# Swapping residues in an antibody against a DUF1858 protein

The target is a DUF1858 domain-containing protein from Eubacteriales.

Target sequence: MKFNSRTKATEIMNEYPWLLDELIKVDGRFKAAKSPVGKIMLKNATVADICKFAKVDEGTLLENLEKFVKDHENK

Starting antibody Fv, with heavy (HC) and light (LC) chains each numbered sequentially: VH: QVQLVQSGAEVKKPGASVKVSCKAFGYTFTDYVIHWVRQAPGQGLEWVGWIIPEDGETNYAQKFQGRVTMTRDTSISTAYMELSRLRSDDTAVYYCARLTFISTEGDIWGQGTMVTVSS VL: DIQMTQSPSSVSASVGDRVTIACRASESIYPFLNWYQQRPGKAPQLLIYAANDLESGVPSRFSGSGSGTDFTLTINSLQPEDFATYYCQQIGSEHFTFGGGTKLEIK

Computed backbone of the complex, before any changes:
């Protein structure tokens, strides 16, 4: 799928259920997404909301999402 | 506009139960988590728990496990908190709140419900 | 549960003063820390979320900072309406917790 600032977190996680584990390897802050706290925070969150709340650079996150999906599809 | 309206003040005896209601207006009730926070007179804020209205999933602070039950009725956009086996140190104002942690939507707090537990 | 230690418990200050309030978590929670203001008889109001982001409508004299376990709220050039109680809140675990509060009183 295409990733942009308005993409919903739930859409990403439904399409690529493995992707969260790759993000956690890069930045441990994403571990919170597996917790009950993460479920509350991500229910209505976009990529932009996640980046603002977790203090993650949006450009870097979008690049990592694209790269992980591309690498996974090419293996 | 967007608001949470709570039920009125309650006076209870030790050992009783109380059920506080929290009705949501002006937004889609099932899209947001409802938190319950209490404040004893002259004391700080204490988180009690949350409920996800869409599926009814709850999470309670350890202190309240076994005494608190949070429910909702999505047909009337209303959340409930019931606290059982009341004791005098349960005397507090109980707030419901929509706490989003997303900057663009802000927090919405109910007006608070005073629950007084006295012999 | 993550313990939140907030200091001082009260502070007396004058209009125009700079005030700093500290909050320490028992484990690393950055950036998952909020600051609330509560005026007497009112519900709490969110001031700062994600450690250092101002909520909409909050004056720029308020600022938040911190990392890991140590966080501060700073009020520059204190105004009469700022005399209230301030709470930090962590949301970095499954059970949220508030700090004990800091009452800011007029001198």
């Amino acid at each position: 799928m295409k990733f942009n600032s308005r993409t919903k977190a739930t859409e990403i996680m439904n399409e690529y259920p493995w992707l969260l584990d790759e993000l956690i390897k890069v930045d441990g802050r994403f571990k919170a997404a597996k917790s009950p706290v993460g479920k509350i925070m991500l229910k209505n969150a976009t990529v932009a909301d996640i980046c603002k709340f977790a203090k993650v650079d949006e450009g870097t996150l979008l690049e990592n999402l694209e790269k992980f999906v591309k690498d996974h599809e090419n293996k | 506009q967007v608001q949470l309206v709570q039920s009125g003040a309650e006076v209870k005896k030790p050992g009783a139960s109380v059920k506080v209601s929290c009705k949501a207006f002006g937004y889609t009730f099932t899209d947001y988590v409802i938190h319950w926070v209490r404040q004893a007179p002259g004391q700080g804020l204490e988180w009690v728990g949350w409920i996800i209205p869409e599926d009814g999933e709850t999470n309670y602070a350890q202190k309240f496990q076994g005494r608190v039950t949070m429910t909702r009725d999505t047909s009337i956009s209303t959340a409930y908190m019931e606290l059982s086996r009341l004791r005098s140190d349960d005397t507090a104002v109980y707030y419901c709140a929509r706490l989003t942690f997303i900057s663009t939507e802000g927090d919405i707090w109910g007006q608070g419900t005073m629950v007084t537990v006295s012999s | 549960d993550i313990q939140m230690t907030q200091s001082p418990s009260s502070v007396s200050a004058s209009v125009g003063d700079r005030v700093t309030i500290a909050c320490r978590a028992s484990e690393s929670i950055y950036p998952f820390l909020n600051w609330y203001q509560q005026r007497p008889g009112k519900a709490p109001q969110l001031l700062i979320y994600a450690a250092n982001d101002l909520e909409s409508g909050v004056p720029s004299r308020f600022s938040g900072s911190g990392s890991g376990t140590d966080f501060t709220l700073t009020i520059n050039s204190l105004q009469p309406e700022d005399f209230a109680t301030y709470y930090c809140q962590q949301i970095g675990s499954e059970h949220f917790t508030f700090g004990g509060g800091t009452k800011l009183e007029i001198k």

Nothing here is measured in a lab: every structure and every outcome is a computer prediction.

## Design 1: HC F101S/T104K

What happens when CDR-H3 trades an aromatic ring for serine and takes on a lysine?

Result: This design is expected to be a much stronger binder. HC Phe101 rested against target Phe53, whereas serine hydrogen-bonds to the backbone of target Met41. Neither residue at HC 104 makes a steady contact.

Elsewhere, HC Val33 and Trp50 pick up target Val37, and HC Glu57 exchanges its salt bridge to target Lys39 for packing against Pro36. The smaller side chain may let the heavy chain settle differently, though neither swap is tested alone. Both enter the working design.

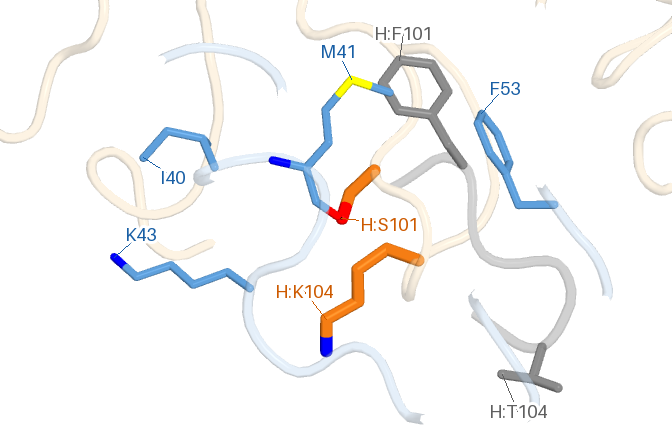
HC F101S/T104K near target Ile40, Met41, Lys43 and Phe53, with old side chains gray, new ones orange and target residues blue. Here and below, any dashes link polar atoms that lie close in one sampled model; the text goes by what most predictions agree on, which may be fewer bonds.

## Design 2: HC Y32E/E57W

How does an acid in CDR-H1 combine with a tryptophan in CDR-H2?

Result: A weaker binder is expected, so the pair is dropped. HC 32 still only grazes target Ile40, and HC Trp57 meets target Pro36 as glutamate did. A backbone hydrogen bond between HC Ile102 and target Met41 disappears, but the swapped residues' own contacts offer little explanation.

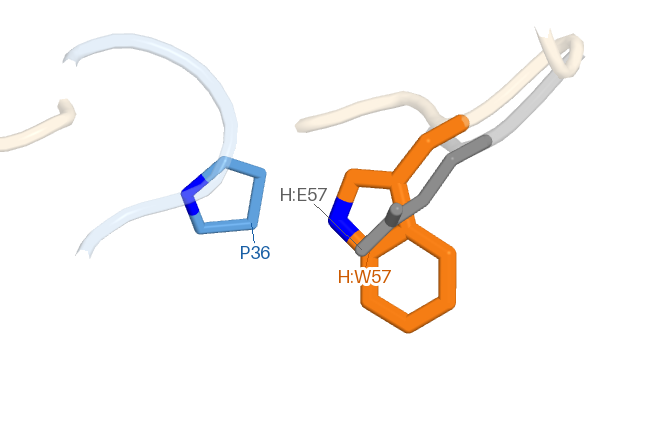
HC E57W beside target Pro36.

## Design 3: LC P31S

What does serine do in place of a CDR-L1 proline?

Result: The variant is expected to be a stronger binder and becomes the working design. LC Pro31 lay against target Ala54 and Lys55. Serine keeps the Lys55 contact and hydrogen-bonds to the backbone of target Phe53, while LC Tyr30 moves from target Lys55 to Gly28 and Arg29. HC Trp50 also gains target Pro36. Proline cannot donate a hydrogen bond, so serine plausibly suits this exposed backbone better.

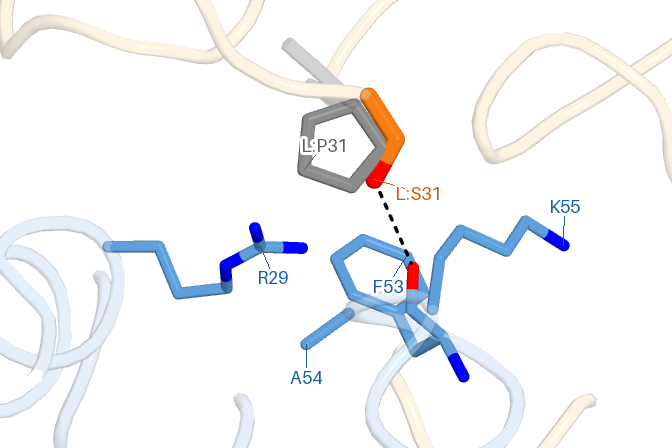
LC P31S with target Arg29, Phe53, Ala54 and Lys55.

## Design 4: HC V33F/W50I

What if HC 33 grows while HC 50 shrinks?

Result: Expect a much weaker binder; neither swap stays. HC Phe33 adds target Met41 to valine's contacts with Val37 and Ile40. However, HC Ile50 only brushes target Val37, where tryptophan covered Pro36 and Val37. LC Tyr49 also leaves target Phe53, and LC Asp53 loses its salt bridge to target Lys52, suggesting a disturbance across the interface.

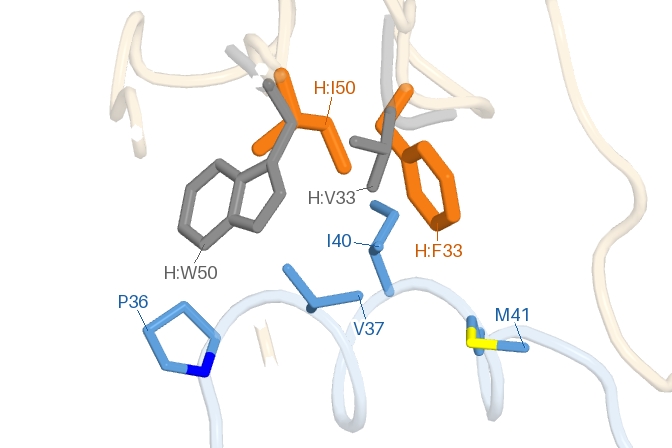
HC V33F/W50I with target Pro36, Val37, Ile40 and Met41.

## Design 5: HC V33F/E57Y

How does the same phenylalanine fare alongside a tyrosine at HC 57?

Result: This pair is also expected to be a much weaker binder and is set aside. HC Val33 sat against target Val37 and Ile40, and HC Glu57 against target Pro36. The variant cannot be placed reliably, so its contacts are unknown. The shared V33F hints at crowding without proving it.

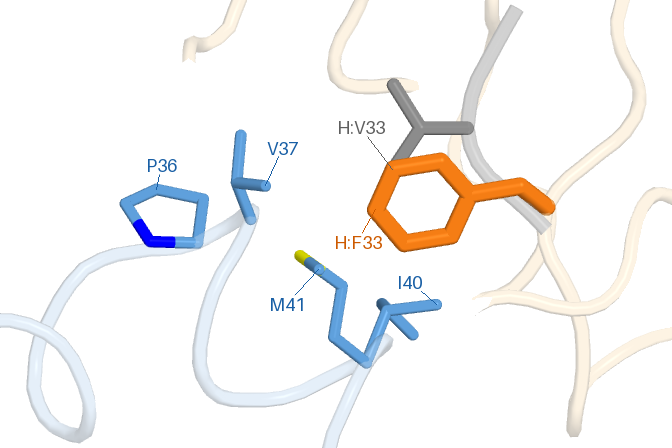
HC V33F with target Pro36, Val37, Ile40 and Met41.

## Design 6: LC Y30F/N52G

What follows from removing a hydroxyl and an amide from the light chain?

Result: The prediction is a much weaker binder, and the working design stands. LC Phe30 keeps target Arg29 but loses Gly28, and LC Gly52 lacks asparagine's hydrogen bond to target Lys55. The salt bridge from LC Asp53 to target Lys52 goes too, as does HC Val33's contact with target Val37. Either swap could be responsible.

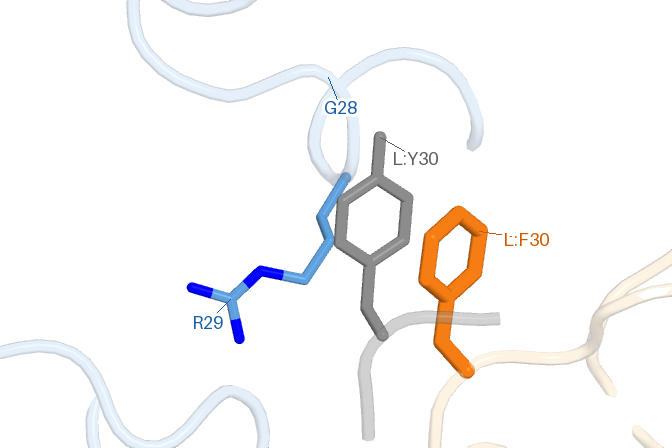
LC Y30F beside target Gly28 and Arg29.

## Design 7: HC Y32S/S103G

Does trimming two side chains at the interface's edge matter?

Result: Predicted binding is about the same, and the pair is not adopted. HC 32 skims target Ile40 either way. HC Ser103 lightly touched target Lys43 and Asp49, and glycine retains only the latter. Such marginal contacts probably contribute little.

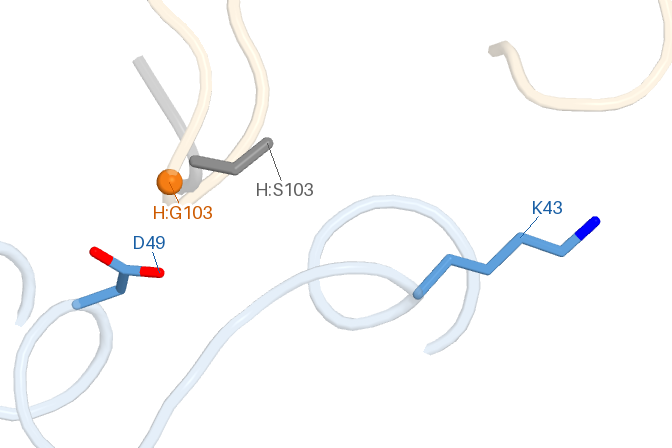
HC S103G near target Lys43 and Asp49.

## Design 8: HC T100V/S103G

And if that glycine comes with a valine at HC 100?

Result: This combination is expected to be a stronger binder, and both swaps join the working design. Valine, like threonine, only grazes target Met41, and glycine again skims target Asp49.

The neighbors change more. HC Lys104 hydrogen-bonds to the backbone of target Lys43 and no longer sits near the like charge of target Lys52. The bond from HC Ser101 to the target Met41 backbone, seen in Design 1, returns. Flexible glycine may help the loop adjust, but it brought no net gain in Design 7, so the credit stays with the pair.

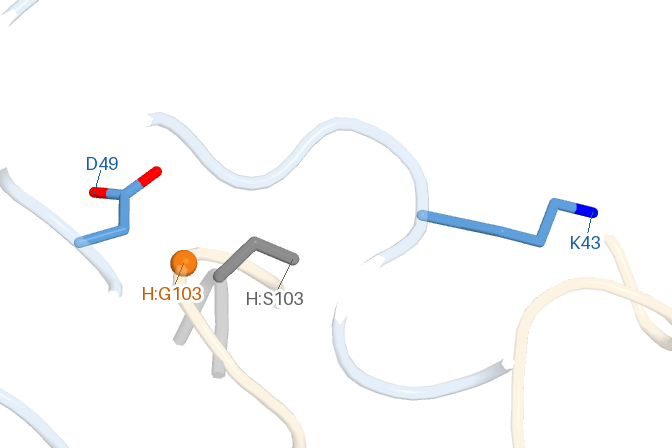
HC S103G with target Lys43 and Asp49.

## Design 9: LC S31L

How does leucine compare with serine at LC 31?

Result: Leucine is expected to make a much weaker binder, so serine stays. It lies against target Ala54 and Lys55, as proline did, without serine's bond to the target Phe53 backbone. LC Phe32 loses target Ala54, and LC Asp53 its salt bridge to target Lys52. All three residues tried here fit a preference for a small hydrogen-bonding side chain.

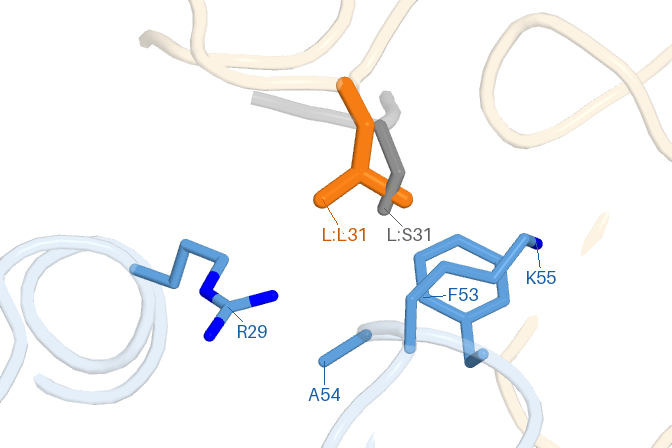
LC S31L with target Arg29, Phe53, Ala54 and Lys55.

## Design 10: HC E54F / LC D53E

What if one acid turns aromatic and another gets longer?

Result: The design is expected to be a weaker binder and is not kept. HC Glu54 leaned on target Ile40 and formed a salt bridge with Lys43; phenylalanine merely brushes Ile40. LC Glu53 preserves aspartate's salt bridges to target Lys52 and Lys55. The lost charge pair is a plausible cause, though CDR-H3 also gives up contacts with target Ile50 and Lys43.

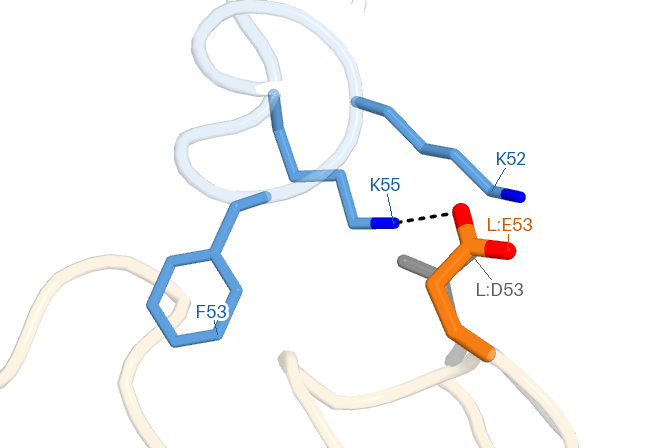
LC D53E with target Lys52, Phe53 and Lys55.

## Design 11: LC Y30N

What does a small amide do in place of this tyrosine?

Result: A much weaker binder is expected, and tyrosine remains. Its ring lay against target Gly28 and Arg29, while asparagine finds no lasting partner. LC Asp53 also loses its salt bridge to target Lys52. Asparagine probably lacks the reach and flat surface for this patch of helix.

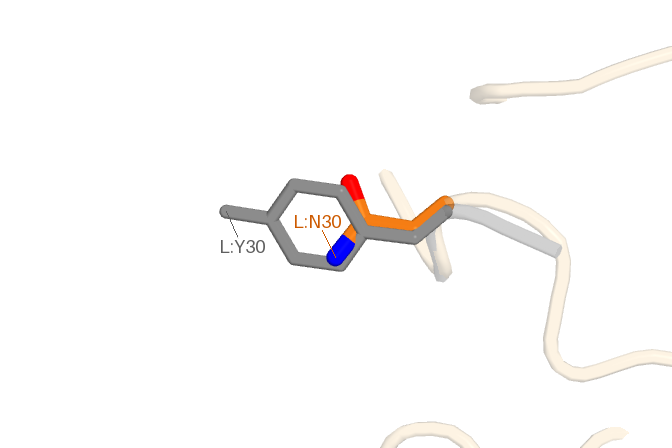
LC Y30N, with the old binder laid onto the new pose and no target residue close enough to draw.

## Design 12: HC G103V / LC D53N

How does a branched residue in CDR-H3 pair with an amide in CDR-L2?

Result: Together they are expected to give a much weaker binder and are discarded. LC Asn53 replaces the salt bridges to target Lys52 and Lys55 with hydrogen bonds. Where glycine skimmed target Asp49, HC Val103 presses against Asn44 and Ala45, but its loop loses bonds to the target backbone at Met41 and Lys43, plus packing on Ile50. Lost charge and a stiffer loop may both contribute.

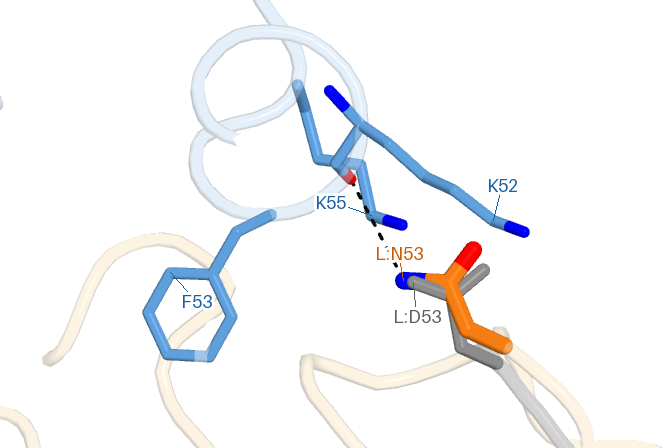
LC D53N with target Lys52, Phe53 and Lys55.

## Design 13: HC E57K

Does reversing the charge at HC 57 make a difference?

Result: An equally strong binder, more or less, is expected, and glutamate stays. Both side chains rest against target Pro36 and nothing else shifts, suggesting that this contact is indifferent to charge.

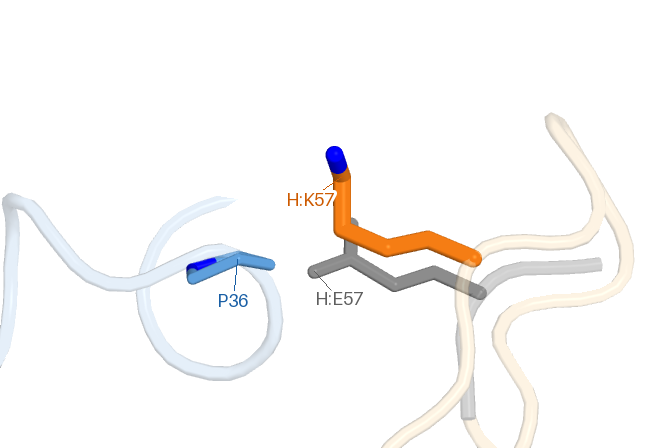
HC E57K beside target Pro36.

## Design 14: HC V33W/I102W

What happens when two branched hydrophobic residues become tryptophans?

Result: The variant is expected to be a much weaker binder and goes no further. HC Val33 met target Val37 and Ile40, while HC Ile102 nestled among target Met41, Ala45, Asp49, Ile50 and Phe53. No trustworthy arrangement emerges for the new complex. One or both rings may simply be too large.

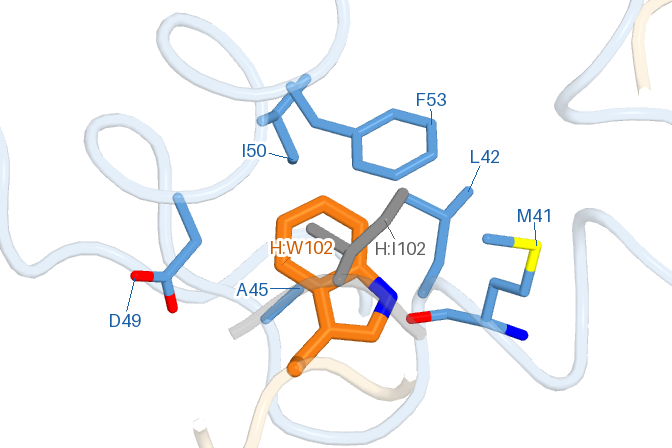
HC I102W laid onto the earlier design's pose, with target Met41, Leu42, Ala45, Asp49, Ile50 and Phe53.

## Design 15: LC F32Y

What comes of adding a hydroxyl to LC Phe32?

Result: Expected binding is essentially unchanged, so phenylalanine is retained. Tyrosine keeps the packing on target Phe53 and Ala54 and reaches Arg29, hydrogen-bonding to its backbone. That bond may only repay the cost of taking the hydroxyl out of water.

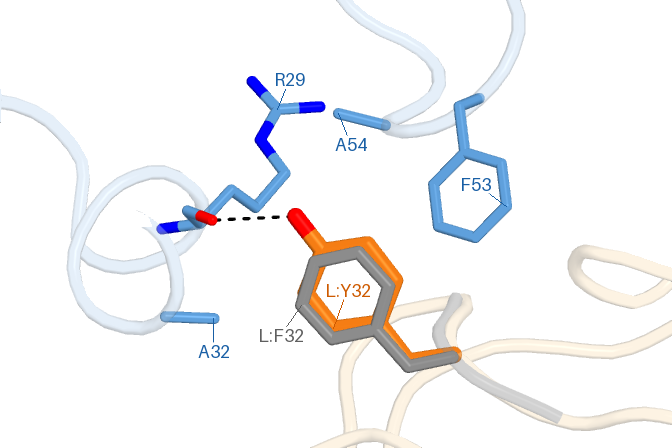
LC F32Y with target Arg29, Ala32, Phe53 and Ala54.

## Design 16: HC D31I / LC D53T

What if each chain exchanges an aspartate for a neutral residue?

Result: Expect a much weaker binder; both aspartates stay. HC Ile31 forfeits the salt bridge to target Lys43 and only grazes Ile40 and Asn44. LC Thr53 hydrogen-bonds to target Lys55 but cannot pair charges with it or Lys52. These lysines appear to favor acidic partners, though the swaps' effects cannot be separated.

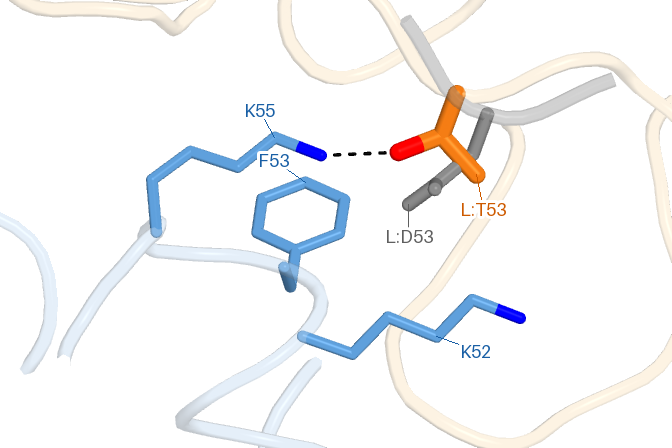
LC D53T with target Lys52, Phe53 and Lys55.

## Design 17: HC E54D / LC D53N

How does shortening one acid and neutralizing another play out?

Result: This design is expected to be a weaker binder and is passed over. HC Asp54 keeps its charge but loses target Ile40 and Lys43, probably for lack of reach. LC Asn53 still touches target Lys52 and hydrogen-bonds to Lys55, without the salt bridges. HC Lys104 also loses its bond to the target Lys43 backbone.

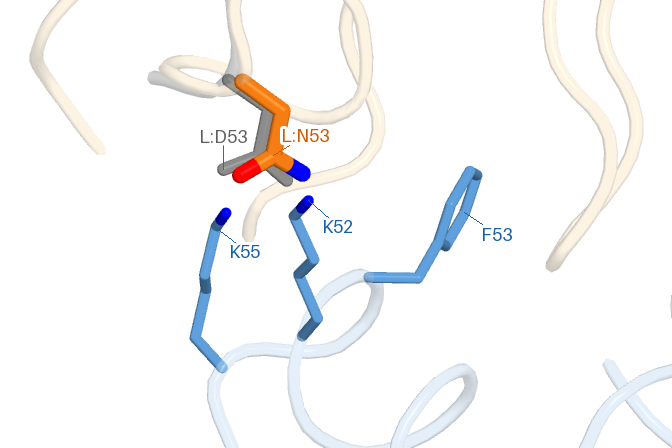
LC D53N beside target Lys52, Phe53 and Lys55.

## Design 18: HC T30E

What does another acid near target Lys43 do?

Result: The binder is expected to be about as strong as before, and the swap is left out. Like threonine, HC Glu30 makes only glancing contact with target Lys43 and forms no salt bridge. A nearby opposite charge is apparently not enough.

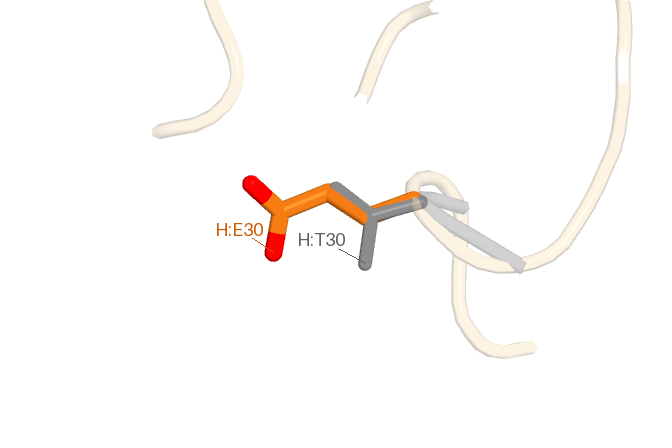
HC T30E, with no target residue close enough to draw.

## What this target wants from a binder

The best overall is Design 8, carrying HC T100V/F101S/S103G/T104K and LC P31S. It is expected to be a much stronger binder than the start, and its interface is predicted with confidence.

Final sequence: VH: QVQLVQSGAEVKKPGASVKVSCKAFGYTFTDYVIHWVRQAPGQGLEWVGWIIPEDGETNYAQKFQGRVTMTRDTSISTAYMELSRLRSDDTAVYYCARLVSIGKEGDIWGQGTMVTVSS VL: DIQMTQSPSSVSASVGDRVTIACRASESIYSFLNWYQQRPGKAPQLLIYAANDLESGVPSRFSGSGSGTDFTLTINSLQPEDFATYYCQQIGSEHFTFGGGTKLEIK

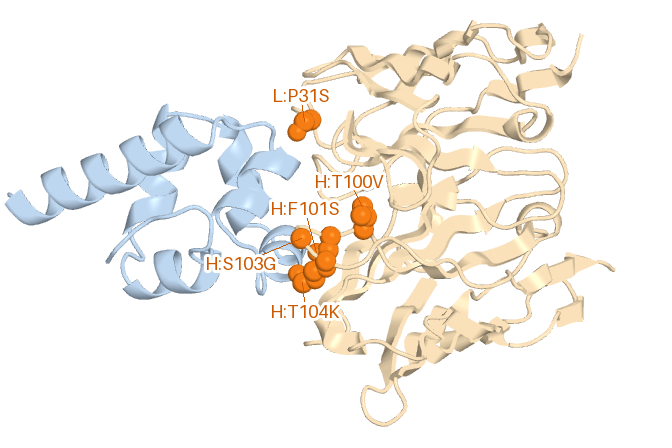
The whole final complex, with the target pale blue, the binder pale orange and side chains that differ from the start as orange spheres.

The predictions favor hydrophobic side chains of matched size. HC Val33, Trp50 and Ile52, with LC Phe96, cover the target's Pro36, Val37 and Ile40 patch, while HC Ile102 fits among target Met41, Ile50 and Phe53. Aromatic rings suit LC 30, where tyrosine meets target Gly28 and Arg29, and LC 32, against target Phe53 and Ala54.

They also favor hydrogen bonds to the target's backbone, from small serines at LC 31 and HC 101 and from HC Lys104, in a loop carrying Val100 and Gly103. Acids belong where they reach lysines: HC Asp31 and Glu54 at target Lys43, and LC Asp53 at target Lys52 and Lys55, supported by LC Asn52.

HC 30 and 57 each tolerate a change of charge. The predictions argue against a short side chain at LC 30 or leucine at LC 31 and, on the evidence of paired swaps, against enlarging HC 33, 102 or 103 or removing the acids that pair with the target's lysines.